# Notebook: an antibody Fv against an actinomycete dihydrodipicolinate synthase family protein

Target, a dihydrodipicolinate synthase family protein from Actinomycetes: MTATSDPPPDTARFVAHLDARMRAGVLCFPLTPFTADGELDLGAFREYFAGQLEADPAAAFVACGTGEFFSLTLDEYSALLRTAVEVADGRVPVLAGVGYGWALARQFAERAVDAGADGGLLMPHYLVKA

Starting design, VH and VL, each numbered sequentially from its first residue: VH: EVQLQQSGAELVKPGASVKLSCTASGFNTIYSQLHWVKQRPEQGLEWIGRINLAIGFSKYDPKFQGKATITADTSSNTAYLQLSSLTSEDTAVYYCARGNTLEYWGQGTTLTVSS VL: DIVLTQSQKFMSTSVGDRVSVTCKASQNLIIFLAWYQQKPGQSPKALIYSSSNRFSGVPDRFTGSGSGTDFTLTISNVQSEDLAEYFCQQYLQLPFTFGGGTKLEIK

Structure prediction before any mutation:
Amino acid sequence: MTATSDPPPDTARFVAHLDARMRAGVLCFPLTPFTADGELDLGAFREYFAGQLEADPAAAFVACGTGEFFSLTLDEYSALLRTAVEVADGRVPVLAGVGYGWALARQFAERAVDAGADGGLLMPHYLVKA
Amino acid sequence: EVQLQQSGAELVKPGASVKLSCTASGFNTIYSQLHWVKQRPEQGLEWIGRINLAIGFSKYDPKFQGKATITADTSSNTAYLQLSSLTSEDTAVYYCARGNTLEYWGQGTTLTVSS
Amino acid sequence: DIVLTQSQKFMSTSVGDRVSVTCKASQNLIIFLAWYQQKPGQSPKALIYSSSNRFSGVPDRFTGSGSGTDFTLTISNVQSEDLAEYFCQQYLQLPFTFGGGTKLEIK
Repeated sequence: MTATSDPPPDTARFVAHLDARMRAGVLCFPLTPFTADGELDLGAFREYFAGQLEADPAAAFVACGTGEFFSLTLDEYSALLRTAVEVADGRVPVLAGVGYGWALARQFAERAVDAGADGGLLMPHYLVKA
Repeated sequence: EVQLQQSGAELVKPGASVKLSCTASGFNTIYSQLHWVKQRPEQGLEWIGRINLAIGFSKYDPKFQGKATITADTSSNTAYLQLSSLTSEDTAVYYCARGNTLEYWGQGTTLTVSS
Repeated sequence: DIVLTQSQKFMSTSVGDRVSVTCKASQNLIIFLAWYQQKPGQSPKALIYSSSNRFSGVPDRFTGSGSGTDFTLTISNVQSEDLAEYFCQQYLQLPFTFGGGTKLEIK
């Protein structure tokens, strides 16, 4: 998919809203649970993430460093994000980790968009600036 | 409580355009996706596309590219479906629905395209 | 596009019976399949998401099961108000797609 580079008219407003929200609240970096056999545990994640959202965080950064981004296949990543978006239900913005080299990052970004994520985080260290 | 209120029935001529609306109300909808779905008796349910109400970004089924345009007015929590170059194939009931799983549905808008 | 096939277009049952509606996907959906009920003249109503999770307010007699390519909606203790058409829908990938529907009739 060759996406247009022009942002929609409301993108600047959304970014300003997100920035104000993040300055006033707590950020959530959920863990990604796996079963003893190493399989992604979506049921456990659903319950765990719903609990995290009870605190009304400013945003949730799913599948980032603490969320085991580098341990997820594309299909696992998609499933995790769809579950997160489903649980958040439009109450809290869901941002997705995106990384690796250019070609893989594009594929992960496409999956994040398809799953309904509100944005992406290119490398977790961007948000951990002193 | 979440509610989706759709605009009223439309009777239009072939070749014209029409713009249907869907207004979402309720709390916790800032970051929600709103979808449009077409229903014809013999063709069942067809997903047209969706829009993120917060940022105005839309995605479409390729079959509706060029036919359908989905927009939103975030200040009024209203999404729009514009259908162009109408033909008899566009006669249908059009639903809006909210959420990644289409949890809430509007009442439907009947569009009739007739000479 | 992912094709969803509901092989039974019509099913007939009686109040108190147990009936199962099937949905087969052309691709592995993992668990990202939903079920909807549409009564005559009404909008669809969401029943099940993630294969087996009931939406709030859906009676316990509606049970979803399955994963991968084979999914089932089971209605136990069928009631007269369950007269409706039932659709499956996948939300694994865009475009989202629906099954052709199964009309449930009460004898």

All structures here are predicted, and every statement about binding rests on interface scores computed from those predictions, not on measurement.

## The light-chain edge: CDR-L2 and CDR-L3

The first variant carried the mutation N53R in CDR-L2 of VL. Its predicted affinity was higher than that of the starting design, so it became the reference. N53 had made only slight contact with target R46. The longer R53 lay against R46, although this brought two positive charges close together. The extra contact from the larger side chain probably outweighed that repulsion in the model.

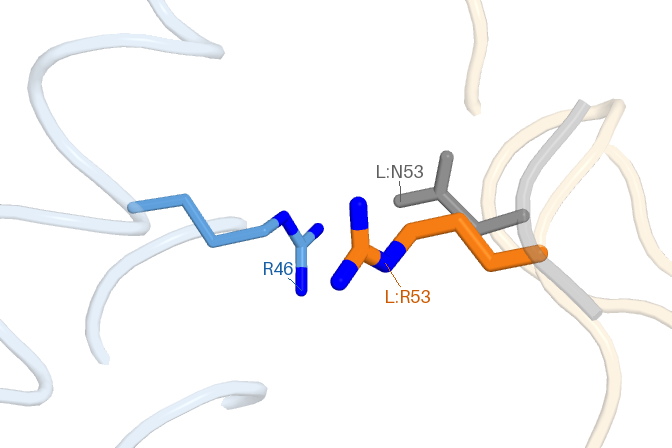
VL N53R in CDR-L2, with target R46; the old side chain is gray, the new one orange and the target blue. These views use one predicted model apiece and draw its polar contacts as dashes; the text follows the consensus of the predictions, so the two can differ.

The next variant made the mutation L92V in CDR-L3 of VL. Computed binding was essentially unchanged, and the reference stayed as it was. The backbone of residue 92 hydrogen-bonded to target R82 both before and after. V is a slightly smaller hydrophobic residue than L, so the swap altered little at this position. VH T101 lost its packing against target E86, with no visible cost in the score.

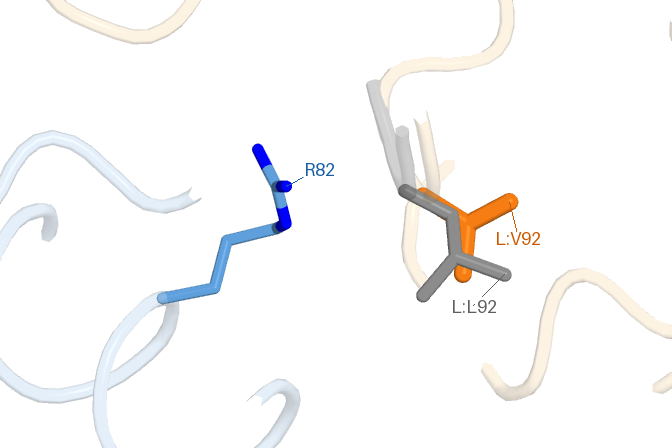
VL L92V in CDR-L3, with target R82.

## The centre of CDR-H2 and the VL framework

The mutation R50S in CDR-H2 of VH came next. By the score, this variant was level with the reference, which was kept. The R50 side chain had hydrogen-bonded to the backbone of target V113 and D114, while its positive charge sat near that of target R82. S50 held no steady contact with the target, and the VL L92 backbone lost its hydrogen bond to R82. Losing the hydrogen bonds may have been offset by relief from the like charge.

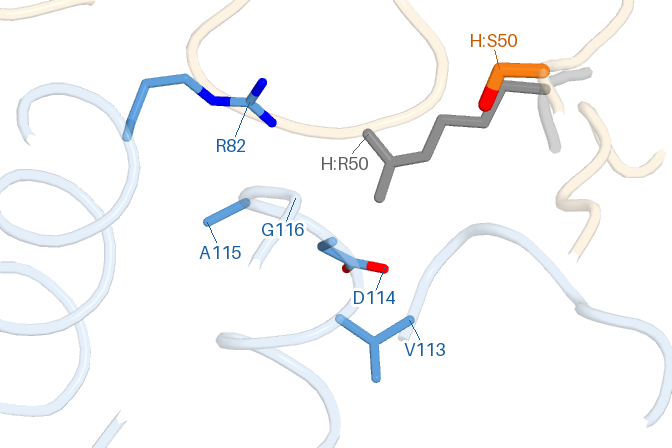
VH R50S in CDR-H2, with target R82, V113, D114, A115 and G116.

In the VL framework, the variant Y49W was predicted to bind far more weakly than the reference, and the mutation was dropped. Y49 had packed against target E86. The model could not place W49 with any certainty, so its contacts cannot be read. One plausible reason is size: W is bulkier than Y and may not fit the same space.

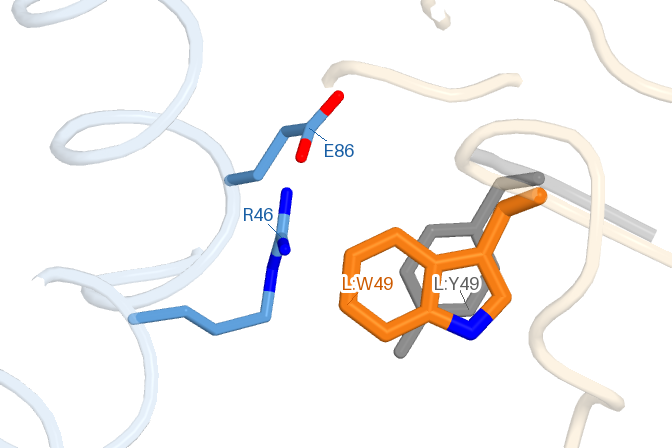
VL Y49W in the framework, with target R46 and E86.

A second mutation at VH position 50, R50V, left predicted affinity about where it was, and the reference did not change. V50 made no steady contact with the target, so the hydrogen bonds to the backbone of V113 and D114 were gone, as was the like charge near R82. Around it, VH I30 now packed on target H17 and VH K59 on D114, but I30 and Y31 lost their backbone hydrogen bonds with G90, and N52 lost its hydrogen bond to D118. As with S50, the losses and the relief from repulsion may roughly have cancelled.

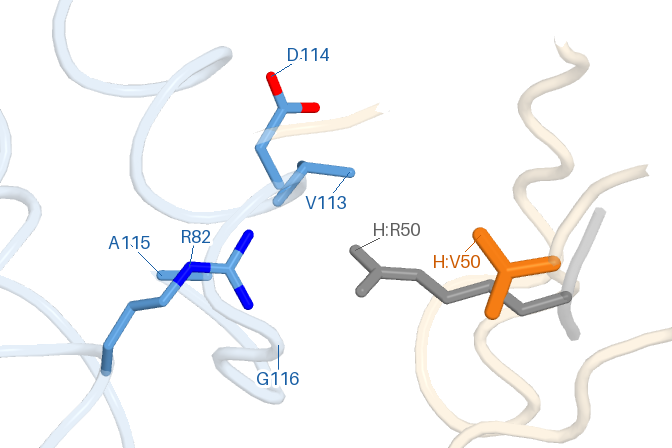
VH R50V in CDR-H2, with target R82, V113, D114, A115 and G116.

## CDR-L3, CDR-L1 and CDR-H3

Position 92 of VL was tried with a polar residue, L92N. This variant was superior by the score and became the new reference. Its direct contact did not change: the backbone of N92 kept the hydrogen bond to target R82 that L92 had made. Elsewhere, VH I30 packed on target H17 and the VH I55 backbone hydrogen-bonded to T11, while VH T101 lost its contact with E86. The contacts do not clearly explain the gain. A polar side chain may simply suit this spot better than the hydrophobic L or V.

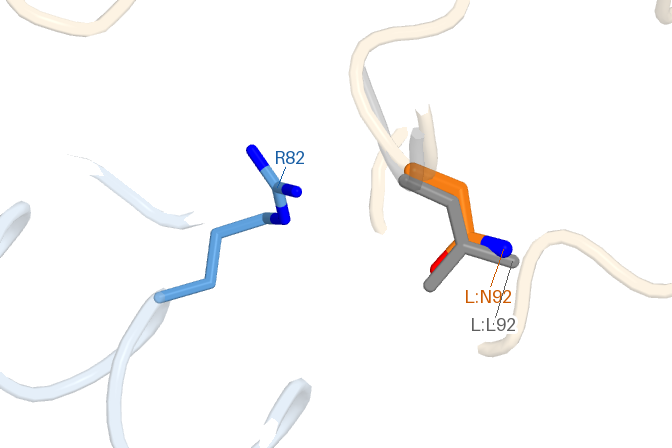
VL L92N in CDR-L3, with target R82.

In CDR-L1 of VL, the mutation I30L produced no real change in computed binding, and the reference stood. I30 had only grazed target L42 and A79, and L30 touched A79 just as lightly. The two side chains are hydrophobic and equal in size, which fits the flat result. The contacts of VH I30 with H17 and of VH I55 with T11 disappeared, and VH R50 again sat near the like charge of R82.

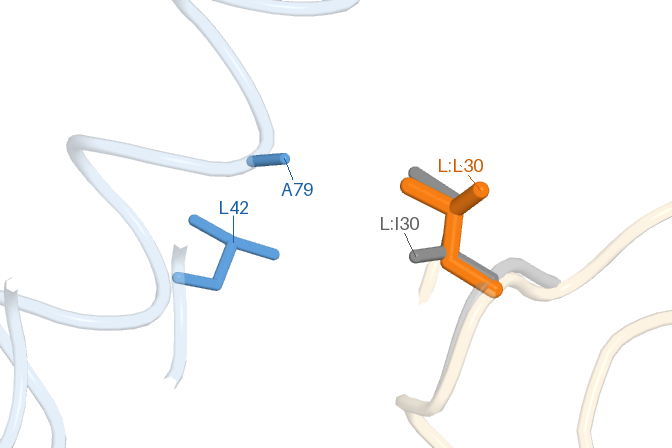
VL I30L in CDR-L1, with target L42 and A79.

The mutation N100I in CDR-H3 of VH followed. The variant scored about the same as the reference and was not carried forward. The N100 side chain had hydrogen-bonded to the backbone of target V85 and packed against that residue. I100 gave up the hydrogen bond and packed on E86 and D89 instead. Hydrophobic contact may have made up for the lost polar one, though VH T74 also lost a hydrogen bond to R13, and the contacts of VH I30 with H17 and VH I55 with T11 went too.

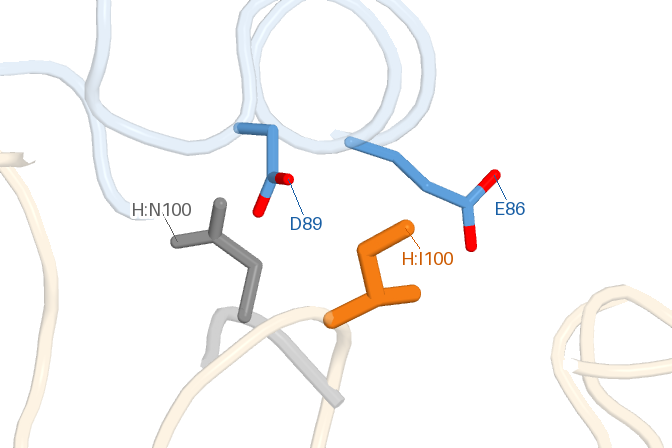
VH N100I in CDR-H3, with target E86 and D89 and the old binder laid onto the new pose.

## CDR-H2 against the 116–118 loop, and Y91 of CDR-L3

With the mutation N52K in CDR-H2 of VH, predicted affinity rose, and this variant became the reference. N52 had touched target G116, A117 and D118 only lightly. The K52 side chain hydrogen-bonded to the backbone of G116 and formed a salt bridge with D118. A long, positively charged side chain facing an acidic residue is a likely reason for the gain. It came despite the loss of several hydrogen bonds elsewhere: VH R50 to the backbone of D114, VH I55 to T11 and VH T74 to R13. VL F32 gained packing on L42.

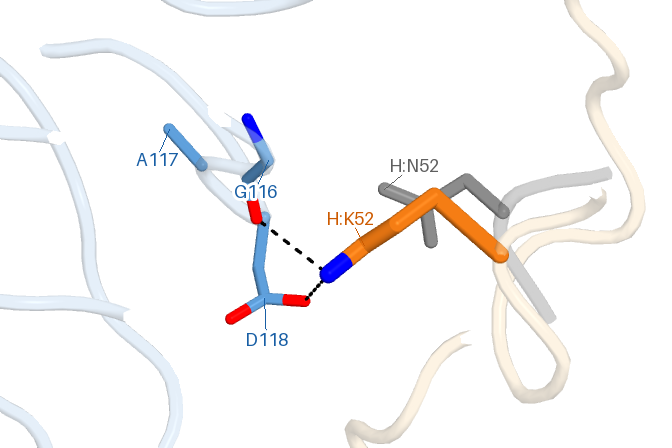
VH N52K in CDR-H2, with target G116, A117 and D118.

The mutation Y91D in CDR-L3 of VL gave a variant predicted to bind more weakly, so the reference was retained. Y91 had packed on target R82 and E86 and hydrogen-bonded to E86, with a further hydrogen bond from its backbone to R82. D91 kept the backbone bond and added a salt bridge with R82, but its contacts with E86 were gone. A negatively charged residue is a poor partner for E86, and that may have cost more than the new salt bridge returned.

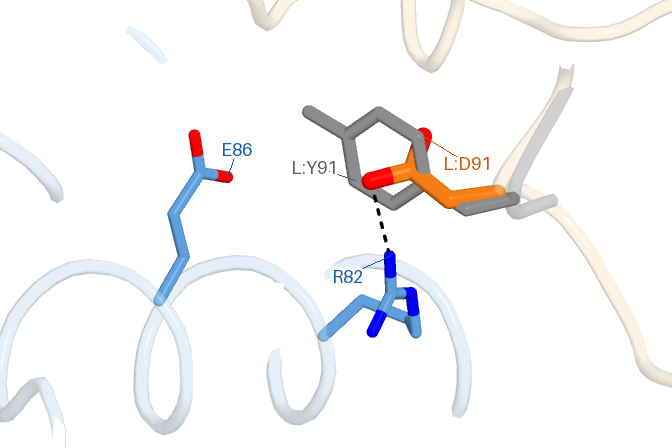
VL Y91D in CDR-L3, with target R82 and E86.

Position 52 of VH was then changed from the reference's K to T. The K52T variant was far inferior by the score, and K52 stayed. T52 held no steady contact with the target, so both the hydrogen bond to the backbone of G116 and the salt bridge with D118 were lost. T is shorter than K and uncharged, which probably explains much of the drop. VL F32 also lost its packing on L42 and VL Y49 its packing on E86, while new hydrogen bonds from VH T29 to the backbone of G90 and from VH N100 to that of V85 did not compensate.

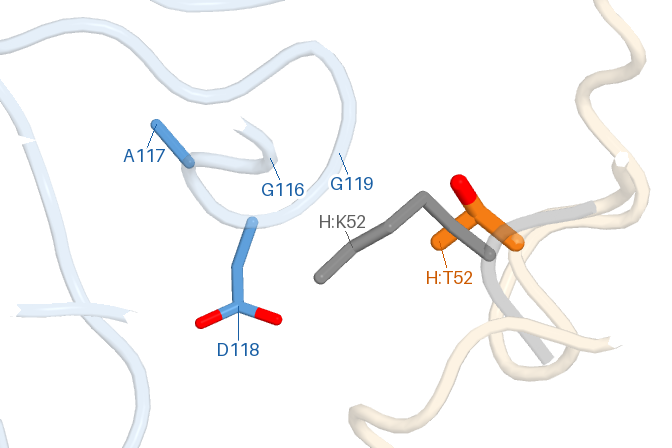
VH K52T in CDR-H2, with target G116, A117, D118 and G119.

Further along CDR-H2, the mutation G56R in VH made no meaningful difference to computed binding, and the reference was unchanged. G56 had no steady contact with the target. R56 packed against target D10 and formed a salt bridge with it, but also came near the like charge of R13. Attraction to one and repulsion from the other may have largely balanced. VH K59 gained packing on V113.

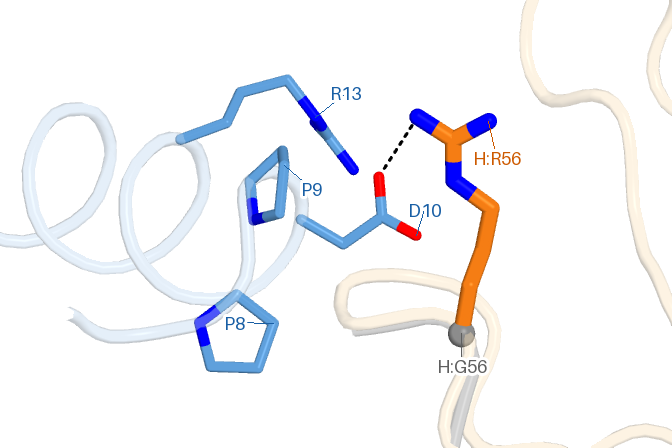
VH G56R in CDR-H2, with target P8, P9, D10 and R13.

## CDR-H1 against the 89–91 loop

In CDR-H1 of VH, the variant S32Y had lower predicted affinity than the reference and was set aside. S32 and Y32 alike made only marginal contact with target G90, so the larger ring gained nothing visible there. The neighbouring VH Y31 lost its packing on R91. The added bulk may have disturbed that neighbour.

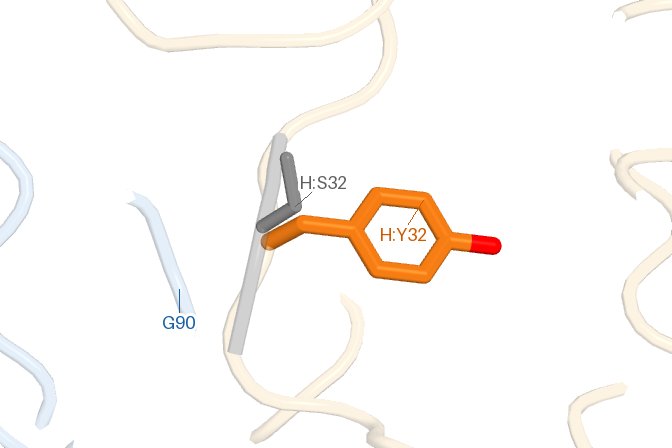
VH S32Y in CDR-H1, with target G90.

The mutation T29N, also in CDR-H1 of VH, yielded a variant predicted to bind more tightly, and it replaced the reference. T29 had packed on target G90. N29 kept that packing, and its side chain added a hydrogen bond to the backbone of D89. This extra polar contact is the likeliest source of the gain.

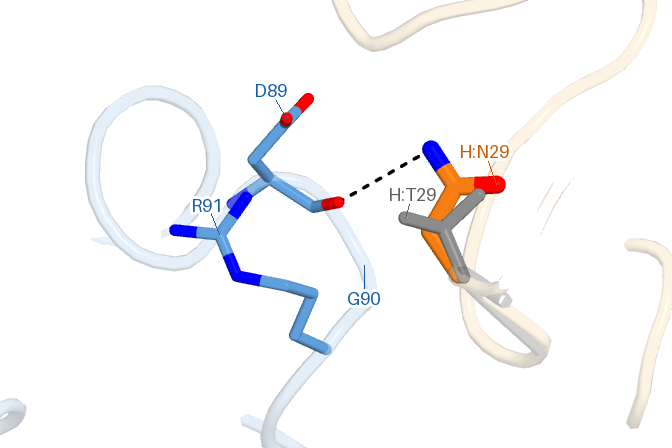
VH T29N in CDR-H1, with target D89, G90 and R91.

## The final design

The last reference is the best design overall. It combines VL N53R, VL L92N, VH N52K and VH T29N, and its predicted affinity is far higher than that of the starting design.

Final design, VH and VL: VH: EVQLQQSGAELVKPGASVKLSCTASGFNNIYSQLHWVKQRPEQGLEWIGRIKLAIGFSKYDPKFQGKATITADTSSNTAYLQLSSLTSEDTAVYYCARGNTLEYWGQGTTLTVSS VL: DIVLTQSQKFMSTSVGDRVSVTCKASQNLIIFLAWYQQKPGQSPKALIYSSSRRFSGVPDRFTGSGSGTDFTLTISNVQSEDLAEYFCQQYNQLPFTFGGGTKLEIK

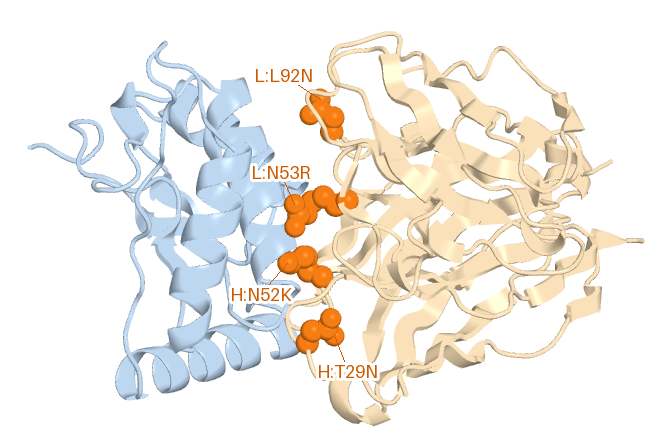
The whole final complex, with the target in pale blue, the binder in pale orange and the side chains that differ from the start as orange spheres.

## What this target wants from a binder

The predictions favor a long, positively charged side chain at VH 52, able to reach the backbone of target G116 and pair with D118. K did best there, N was weaker, and the short, uncharged T was much worse than K. At VH 29, they favor a small polar side chain such as N, which can hydrogen-bond to the backbone of D89 while still packing on G90. VH S32 is best left small, since Y did worse and cost Y31 a contact. Y31 itself was never mutated, but it touches more target residues than any other side chain in the final model, among them F14, H17 and P93, so it looks worth keeping.

On the light chain, aromatic Y is favored at both 49 and 91, where it meets target E86. W at 49 was much worse, and D at 91 was worse even with a salt bridge to R82. R at 53 is preferred to N for its packing on R46, despite the like charges. N at 92 is preferred to L, while V was no better than L; the reason remains unclear.

Other positions were tolerant. S or V could replace VH R50, I could replace VH N100, L could replace VL I30 and R could replace VH G56, all with little predicted effect. The G56R result is a caution: a new salt bridge may bring no net gain when a like charge sits beside it. What to avoid, then, is acid facing E86, added bulk at VL 49 or VH 32, and a short, uncharged side chain at VH 52.